# Side-chain changes in a minibinder against a Streptomyces monooxygenase

The starting design was a 63-residue helical minibinder that laid its first and third helices against the helices and strands of its target, an antibiotic biosynthesis monooxygenase from Streptomyces. Every structure and binding effect described here was predicted by computation, not measured.

Target sequence: MSTEAPEVSTTPDVSTPGPGFRVLLTMTVRAGREAEFETAWRKVAESVTARPGNAGHWLMRDAAEPSVYYLGSDWRDEAAFRAFERDRSETGPGAHRDLFQPLRTSGAIATMHVIGHTSRRTGEA

Starting design: FDREDAENFLWYFNDPAEALRVVRARRADPGSKDPNARLLLEIYGFTSDEQLDALIAYLEGLL

Predicted complex (target, then binder):
Amino acid sequence: MSTEAPEVSTTPDVSTPGPGFRVLLTMTVRAGREAEFETAWRKVAESVTARPGNAGHWLMRDAAEPSVYYLGSDWRDEAAFRAFERDRSETGPGAHRDLFQPLRTSGAIATMHVIGHTSRRTGEA
Amino acid sequence: FDREDAENFLWYFNDPAEALRVVRARRADPGSKDPNARLLLEIYGFTSDEQLDALIAYLEGLL
């Protein structure tokens, strides 16, 4: 009998509790183009969340700097993110680059393995 | 050398000069502590010396 450290209630099953891999993009949006940027994000958001292994997709604006945005995408694992990045279709990363590039002035990426999380209720991130 | 892969790699950086600095650091030291460079270079297939040198040349041409 294998003893799994702290995943006391569940193990690998179809109701996976959350993402194993998280990506955060930071972008400064050109002043005056913020509404266009938010509209563009909403147009692609469904296609991102429909991708195999996607576990969430977020748009956030910095609390202090009105043109600074954070785009979050949650993936079941790193392999799911890698598969998305290799997709050359019209819903892949090149199409997203082309859509957002004219609206931004800077960008950066962070990628993370999710080690754990807690919330006042299960699964809240 | 795949130009679309290079464009998707570059997109994650502020500009070609930043990307070039990162790729040069990785080329000179495979243990470089830039986690974005390591993952993104692996994803887009720029991992051999030959491929890293080609990416460097591409980025130099954008300066």

The binder's acidic N-terminal end faced the target's arginines: D2, E4 and D5 paired with target R88, while E7 and N8 reached target R97. Binder W11 lay among target M27, R97, F100 and R104, and the following loop hydrogen-bonded to target R104 and G107. On helix 3, N36, L39 and L40 met the target strand around I109 and T111, while E42 and I43 met the helix bearing target F81 and R82. Binder Y12 and Y44 both hydrogen-bonded to target E85.

Each design was compared with the baseline, the best design up to that point. All changes were in the binder.

## Design 1: W11F

W11F was predicted to strengthen binding. The phenylalanine kept the tryptophan's contacts with target M27, R97, F100 and R104, including the backbone hydrogen bond to R104, and also touched Q101. Binder E4 gained a salt bridge to target R97. The smaller ring may have fitted better among these hydrophobic groups and arginine stems. This design became the baseline.

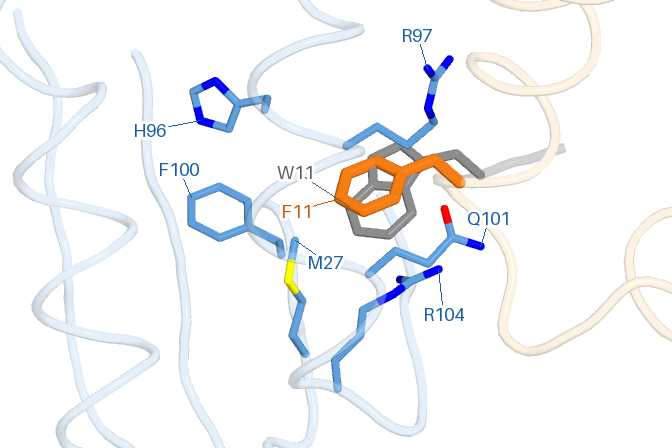
W11F beside target M27, R97, F100, Q101 and R104, with the old side chain in gray, the new one in orange and target residues in blue. Each close-up shows one of several predicted models, with close polar atoms joined by dashes; a bond that most other predictions lack is treated as absent in the text.

## Design 2: D5H + E42M

With D5H + E42M, predicted affinity fell sharply. D5 on helix 1 had formed a salt bridge with target R88, and E42 on helix 3 with target R82. The variant could not be placed reliably, so its new contacts were unknown. Removing acids from a basic surface was a plausible cause, but neither change was isolated. Both were discarded.

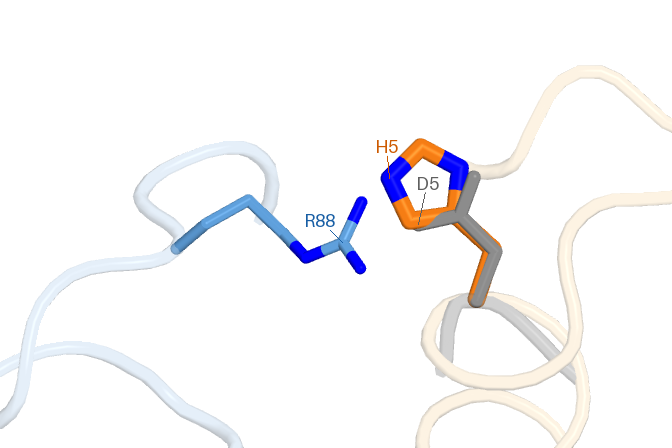
D5H near target R88, with the variant laid onto the earlier design's pose.

## Design 3: L39H + L40A

L39H + L40A was predicted to be very harmful and was dropped. These helix 3 leucines had rested against target T111 and I109, respectively. No dependable binding arrangement emerged with a polar histidine and a short alanine in their place, suggesting that at least one leucine supplied important hydrophobic cover for the strand.

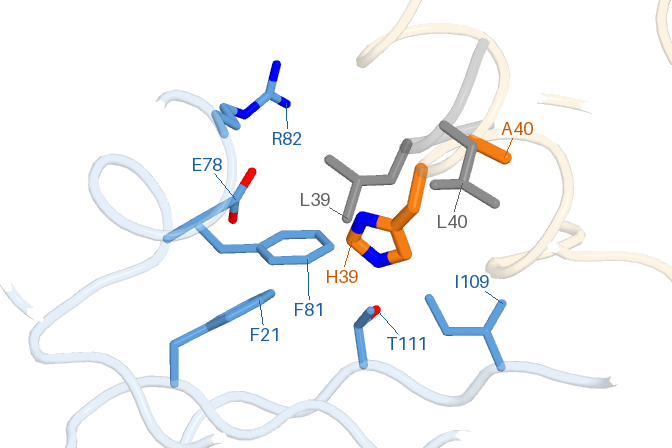
L39H + L40A superimposed on the earlier design's pose, near target F81, R82, I109 and T111.

## Design 4: L39Y

L39Y was expected to reduce affinity greatly. The leucine had touched target T111; the tyrosine also reached target R82 and hydrogen-bonded to E78. However, binder N36 lost a hydrogen bond to the target T111 backbone, and binder I43 and Y44 lost their packing against target F81 and E85, respectively. The larger ring apparently gained its contacts at the expense of the rest of helix 3. L39 stayed.

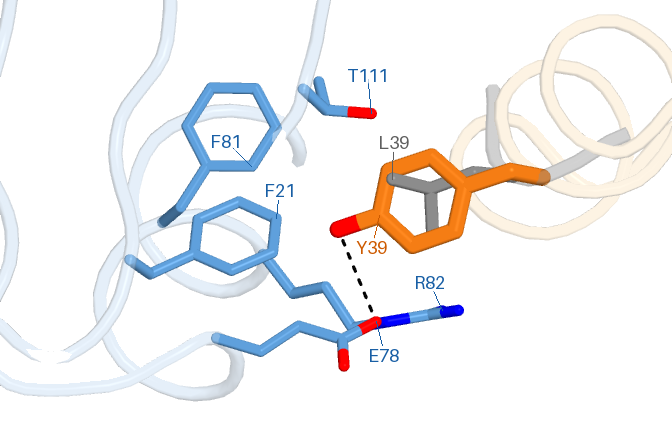
L39Y among target F21, E78, F81, R82 and T111.

## Design 5: E7Q + L40V

E7Q + L40V was predicted to weaken binding substantially. On helix 1, the neutral glutamine still lay against target R97 but lost the salt bridge. On helix 3, valine still touched target I109, although its shorter, beta-branched side chain generally suits a helix less well than leucine does. Either change could have been responsible, and neither was kept.

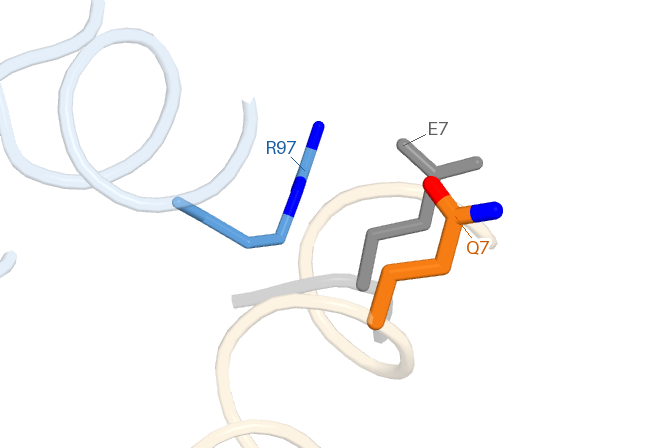
E7Q next to target R97.

## Design 6: N8D

Predicted affinity fell with N8D. The helix 1 asparagine had hydrogen-bonded to target R97, whereas the aspartate formed salt bridges with both R88 and R97. Its neighbours rearranged: binder D2 lost target R88, E4 switched from target R97 to R88, and E7 lost its packing against target R97. The extra acid may have competed for arginines that already had partners. The baseline was unchanged.

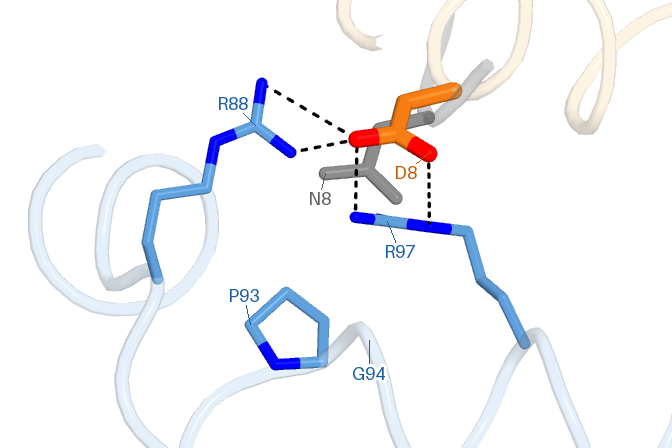
N8D with target R88, P93, G94 and R97.

## Design 7: A28R

A28R was predicted to be harmless, with no clear gain. Neither alanine nor arginine made a lasting target contact from this helix 2 position, consistent with a site outside the interface. The change was not carried forward.

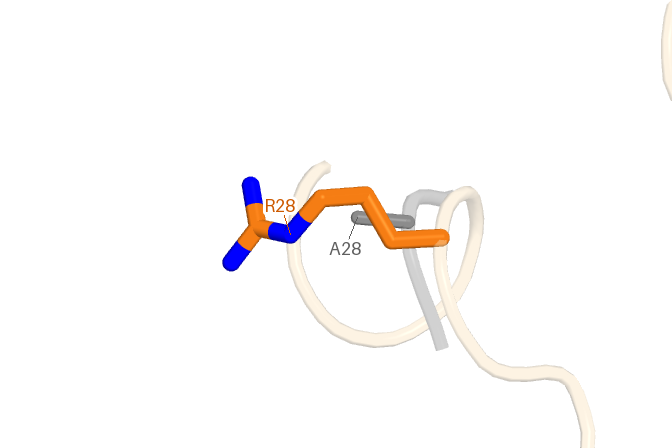
A28R, with no target residue close enough to be drawn.

## Design 8: Y12H

Y12H left predicted affinity about the same. The helix 1 tyrosine had touched target L25, E85 and I109 and hydrogen-bonded to E85. Histidine retained only the I109 contact, and binder N36 lost its hydrogen bond to the target T111 backbone. The contacts did not explain why these losses cost so little. Y12 remained in the baseline.

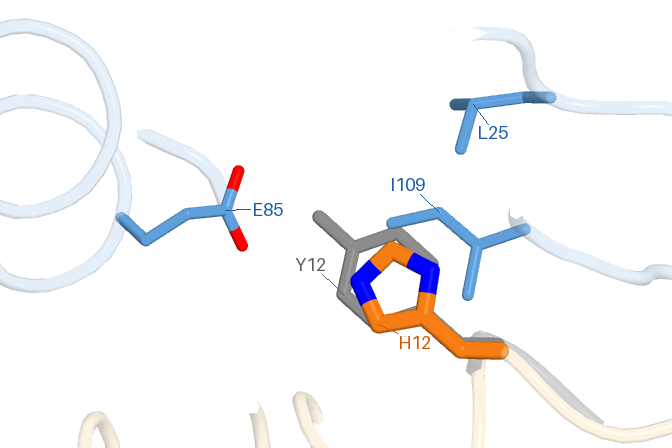
Y12H beside target L25, E85 and I109.

## Design 9: D5Y + Q51E

D5Y + Q51E was expected to enhance affinity. Position 5 gave up its salt bridge with target R88, and the tyrosine instead lay against target R86 and R88 and hydrogen-bonded to the R86 backbone. Binder E4 moved its salt bridge from target R97 to R88. Position 51, on helix 4, had no persistent target contact before or after, so the tyrosine seemed the likelier contributor, though this pair alone could not establish that. Both changes joined W11F in the baseline.

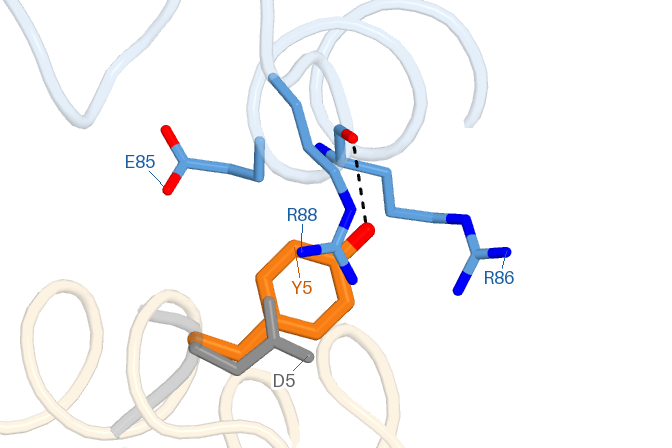
D5Y alongside target E85, R86 and R88.

## Design 10: N8F + F13P

N8F + F13P brought a steep fall in predicted affinity. Position 8 exchanged its hydrogen bond to target R97 for a glancing contact with target E85. In the loop, F13 had made a backbone hydrogen bond to target R104, which disappeared with proline, a residue lacking an amide hydrogen. The binder shifted, and its E7, Y12 and N14 lost packing against target R97, E85 and S106, respectively. The changes' effects could not be separated, and both were dropped.

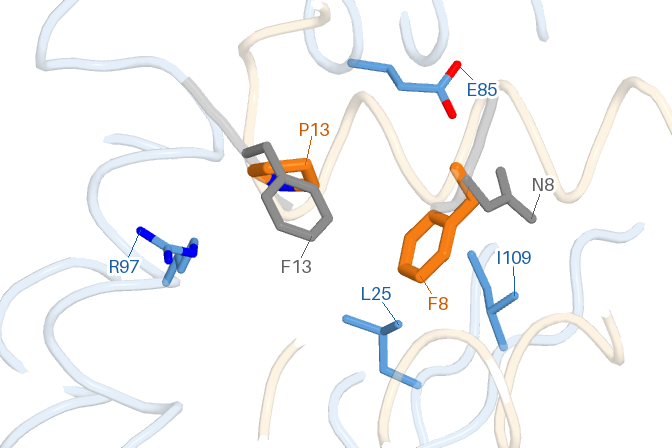
N8F + F13P near target L25, E85, R97 and I109, with the old binder laid onto the new pose.

## Design 11: N36Y

N36Y was predicted to be harmful. From helix 3, the asparagine had touched target A110 and hydrogen-bonded to target T111 and the I109 backbone. Tyrosine rested against I109 and A110 without those bonds, and binder N14 lost its backbone-to-backbone bond with target G107. This strand seemed to favor a compact hydrogen-bonding partner over a large ring, and N36 was retained.

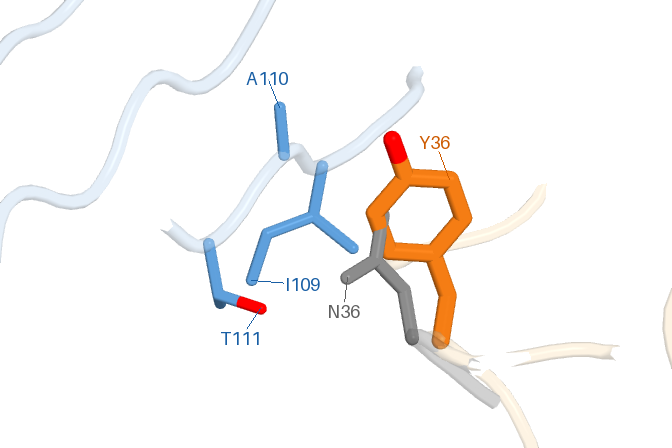
N36Y against target I109, A110 and T111.

## Design 12: Y5D

Y5D was predicted to weaken binding greatly. The restored aspartate recovered its salt bridge with target R88, but the ring's packing and the hydrogen bond to the target R86 backbone vanished, as did binder E4's salt bridge to R88. Because E51 remained, this design isolated position 5 and supported tyrosine as the source of the gain in design 9. Y5 stayed.

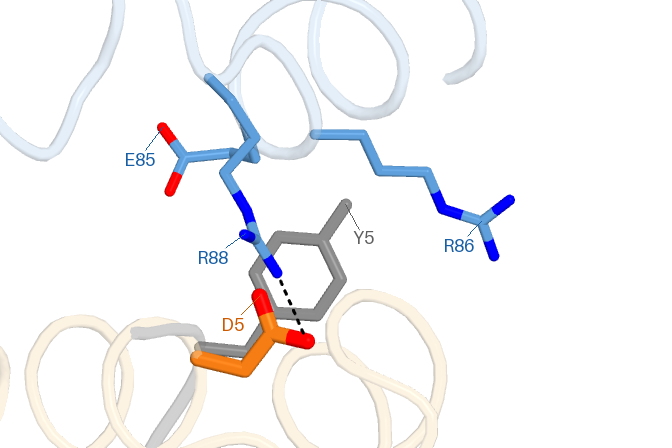
Y5D beside target E85, R86 and R88.

## Design 13: E18D

With E18D, predicted affinity was essentially unchanged. The helix 2 glutamate had only grazed target G107, and the shorter aspartate made no sustained contact, while binder N36 gained packing against target I109. Position 18 appeared peripheral, and the change was not adopted.

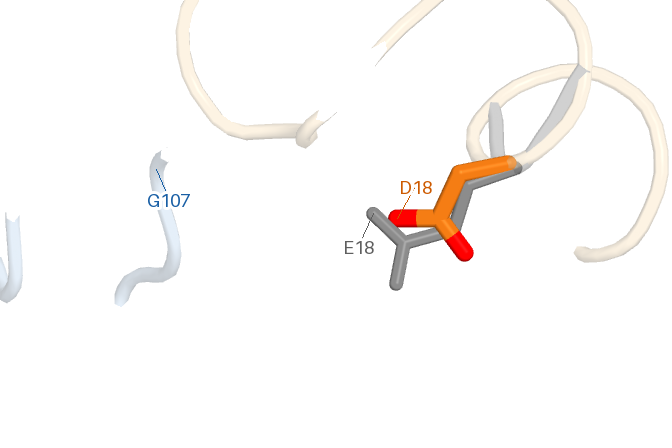
E18D near target G107.

## Design 14: E4D

E4D was expected neither to enhance nor to reduce affinity appreciably. The helix 1 glutamate had paired with target R88; aspartate instead made a salt bridge and a backbone hydrogen bond with target R97. One arginine partner seemed about as useful as the other. The baseline kept E4.

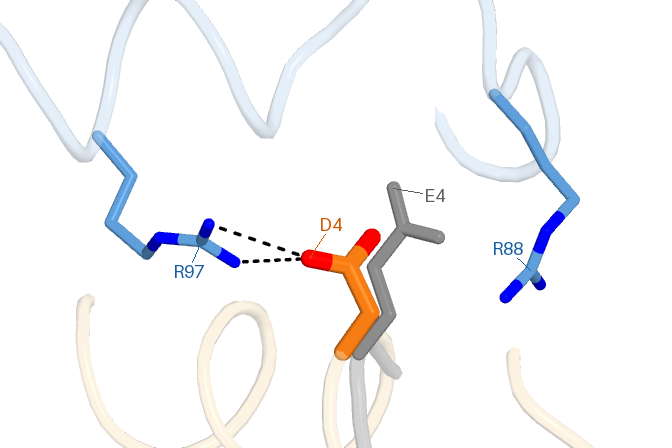
E4D with target R88 and R97.

## Design 15: Y44P

Y44P was predicted to be severely harmful and was rejected. The tyrosine had lain against target E85 and hydrogen-bonded to it, whereas proline touched target R86. Among wider rearrangements, binder E42 came near the like-charged target E78, Y12 lost packing against target E85, and F13 lost its backbone bond to target R104. Besides removing the ring, proline may have distorted this part of helix 3.

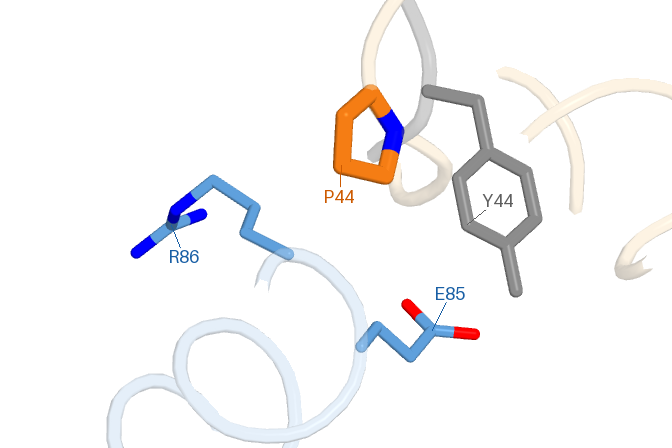
Y44P next to target E85 and R86.

## Design 16: E7K + F11W

E7K + F11W was expected to reduce affinity. Lysine lost the glutamate's packing and salt bridge with target R97, understandably for a positive side chain near an arginine. Tryptophan kept the phenylalanine's contacts and added target L25, yet design 1 had already favored the smaller ring. Both changes may have contributed, and neither was carried forward.

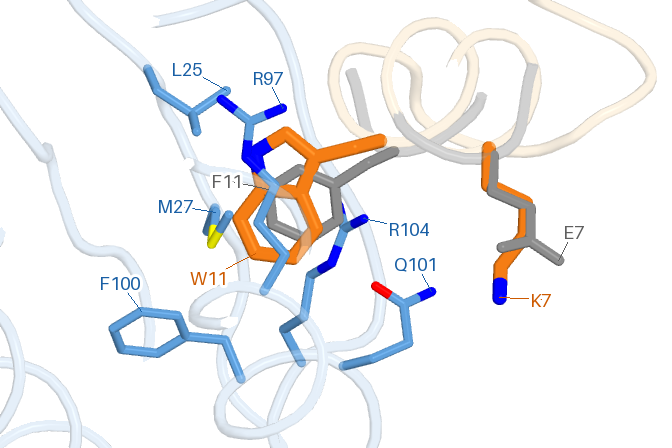
E7K + F11W among target L25, M27, R97, F100, Q101 and R104.

## Design 17: Y5R + N8D

Predicted affinity fell markedly with Y5R + N8D. Arginine lost the tyrosine's contacts with target R86 and placed a positive charge beside target R88. D8 again replaced a hydrogen bond to target R97 with salt bridges to R88 and R97, while binder E7 lost its hold on R97. Charge repulsion and loss of the ring probably added to the penalty seen for N8D alone. The baseline stood.

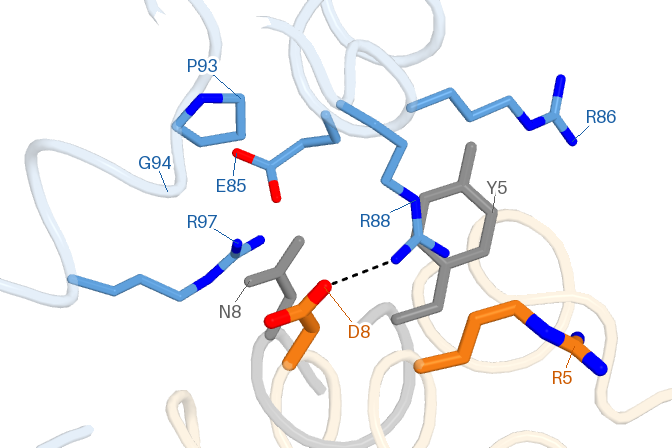
Y5R + N8D near target E85, R86, R88 and R97.

## The final design: D5Y + W11F + Q51E

Design 9 was the best overall. It was predicted to bind far more strongly than the starting design, and its interface was modelled with confidence.

Final sequence: FDREYAENFLFYFNDPAEALRVVRARRADPGSKDPNARLLLEIYGFTSDEELDALIAYLEGLL

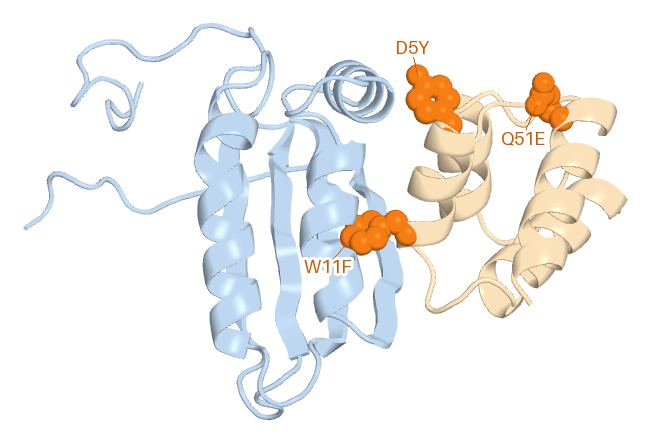
The whole final complex, with the target in pale blue, the binder in pale orange and the side chains changed by D5Y + W11F + Q51E as orange spheres.

## What this target wants from a binder

The predictions favored aromatic anchors on binder helix 1: phenylalanine at 11, in the patch around target M27 and F100, and tyrosine at 5, against target R86 and R88. Acids at binder positions 2, 4 and 7 complemented target R88 and R97, with either acid accepted at 4, but neutral asparagine was preferred to aspartate at 8. Position 12 tolerated histidine, and changes at 18 and 28 mattered little.

On helix 3, the predictions favored asparagine at 36 for hydrogen bonds to the target strand, leucine at 39 against target T111, and tyrosine at 44 against target E85. Keeping binder E7, F13, L40 and E42 also looked prudent, although each was changed only as part of a pair.

The changes to avoid were bulky tyrosines at 36 or 39, proline in the contacting segments and, probably, positive charges facing the target's arginines. Added contacts did not ensure higher predicted affinity, particularly when neighbouring residues lost theirs.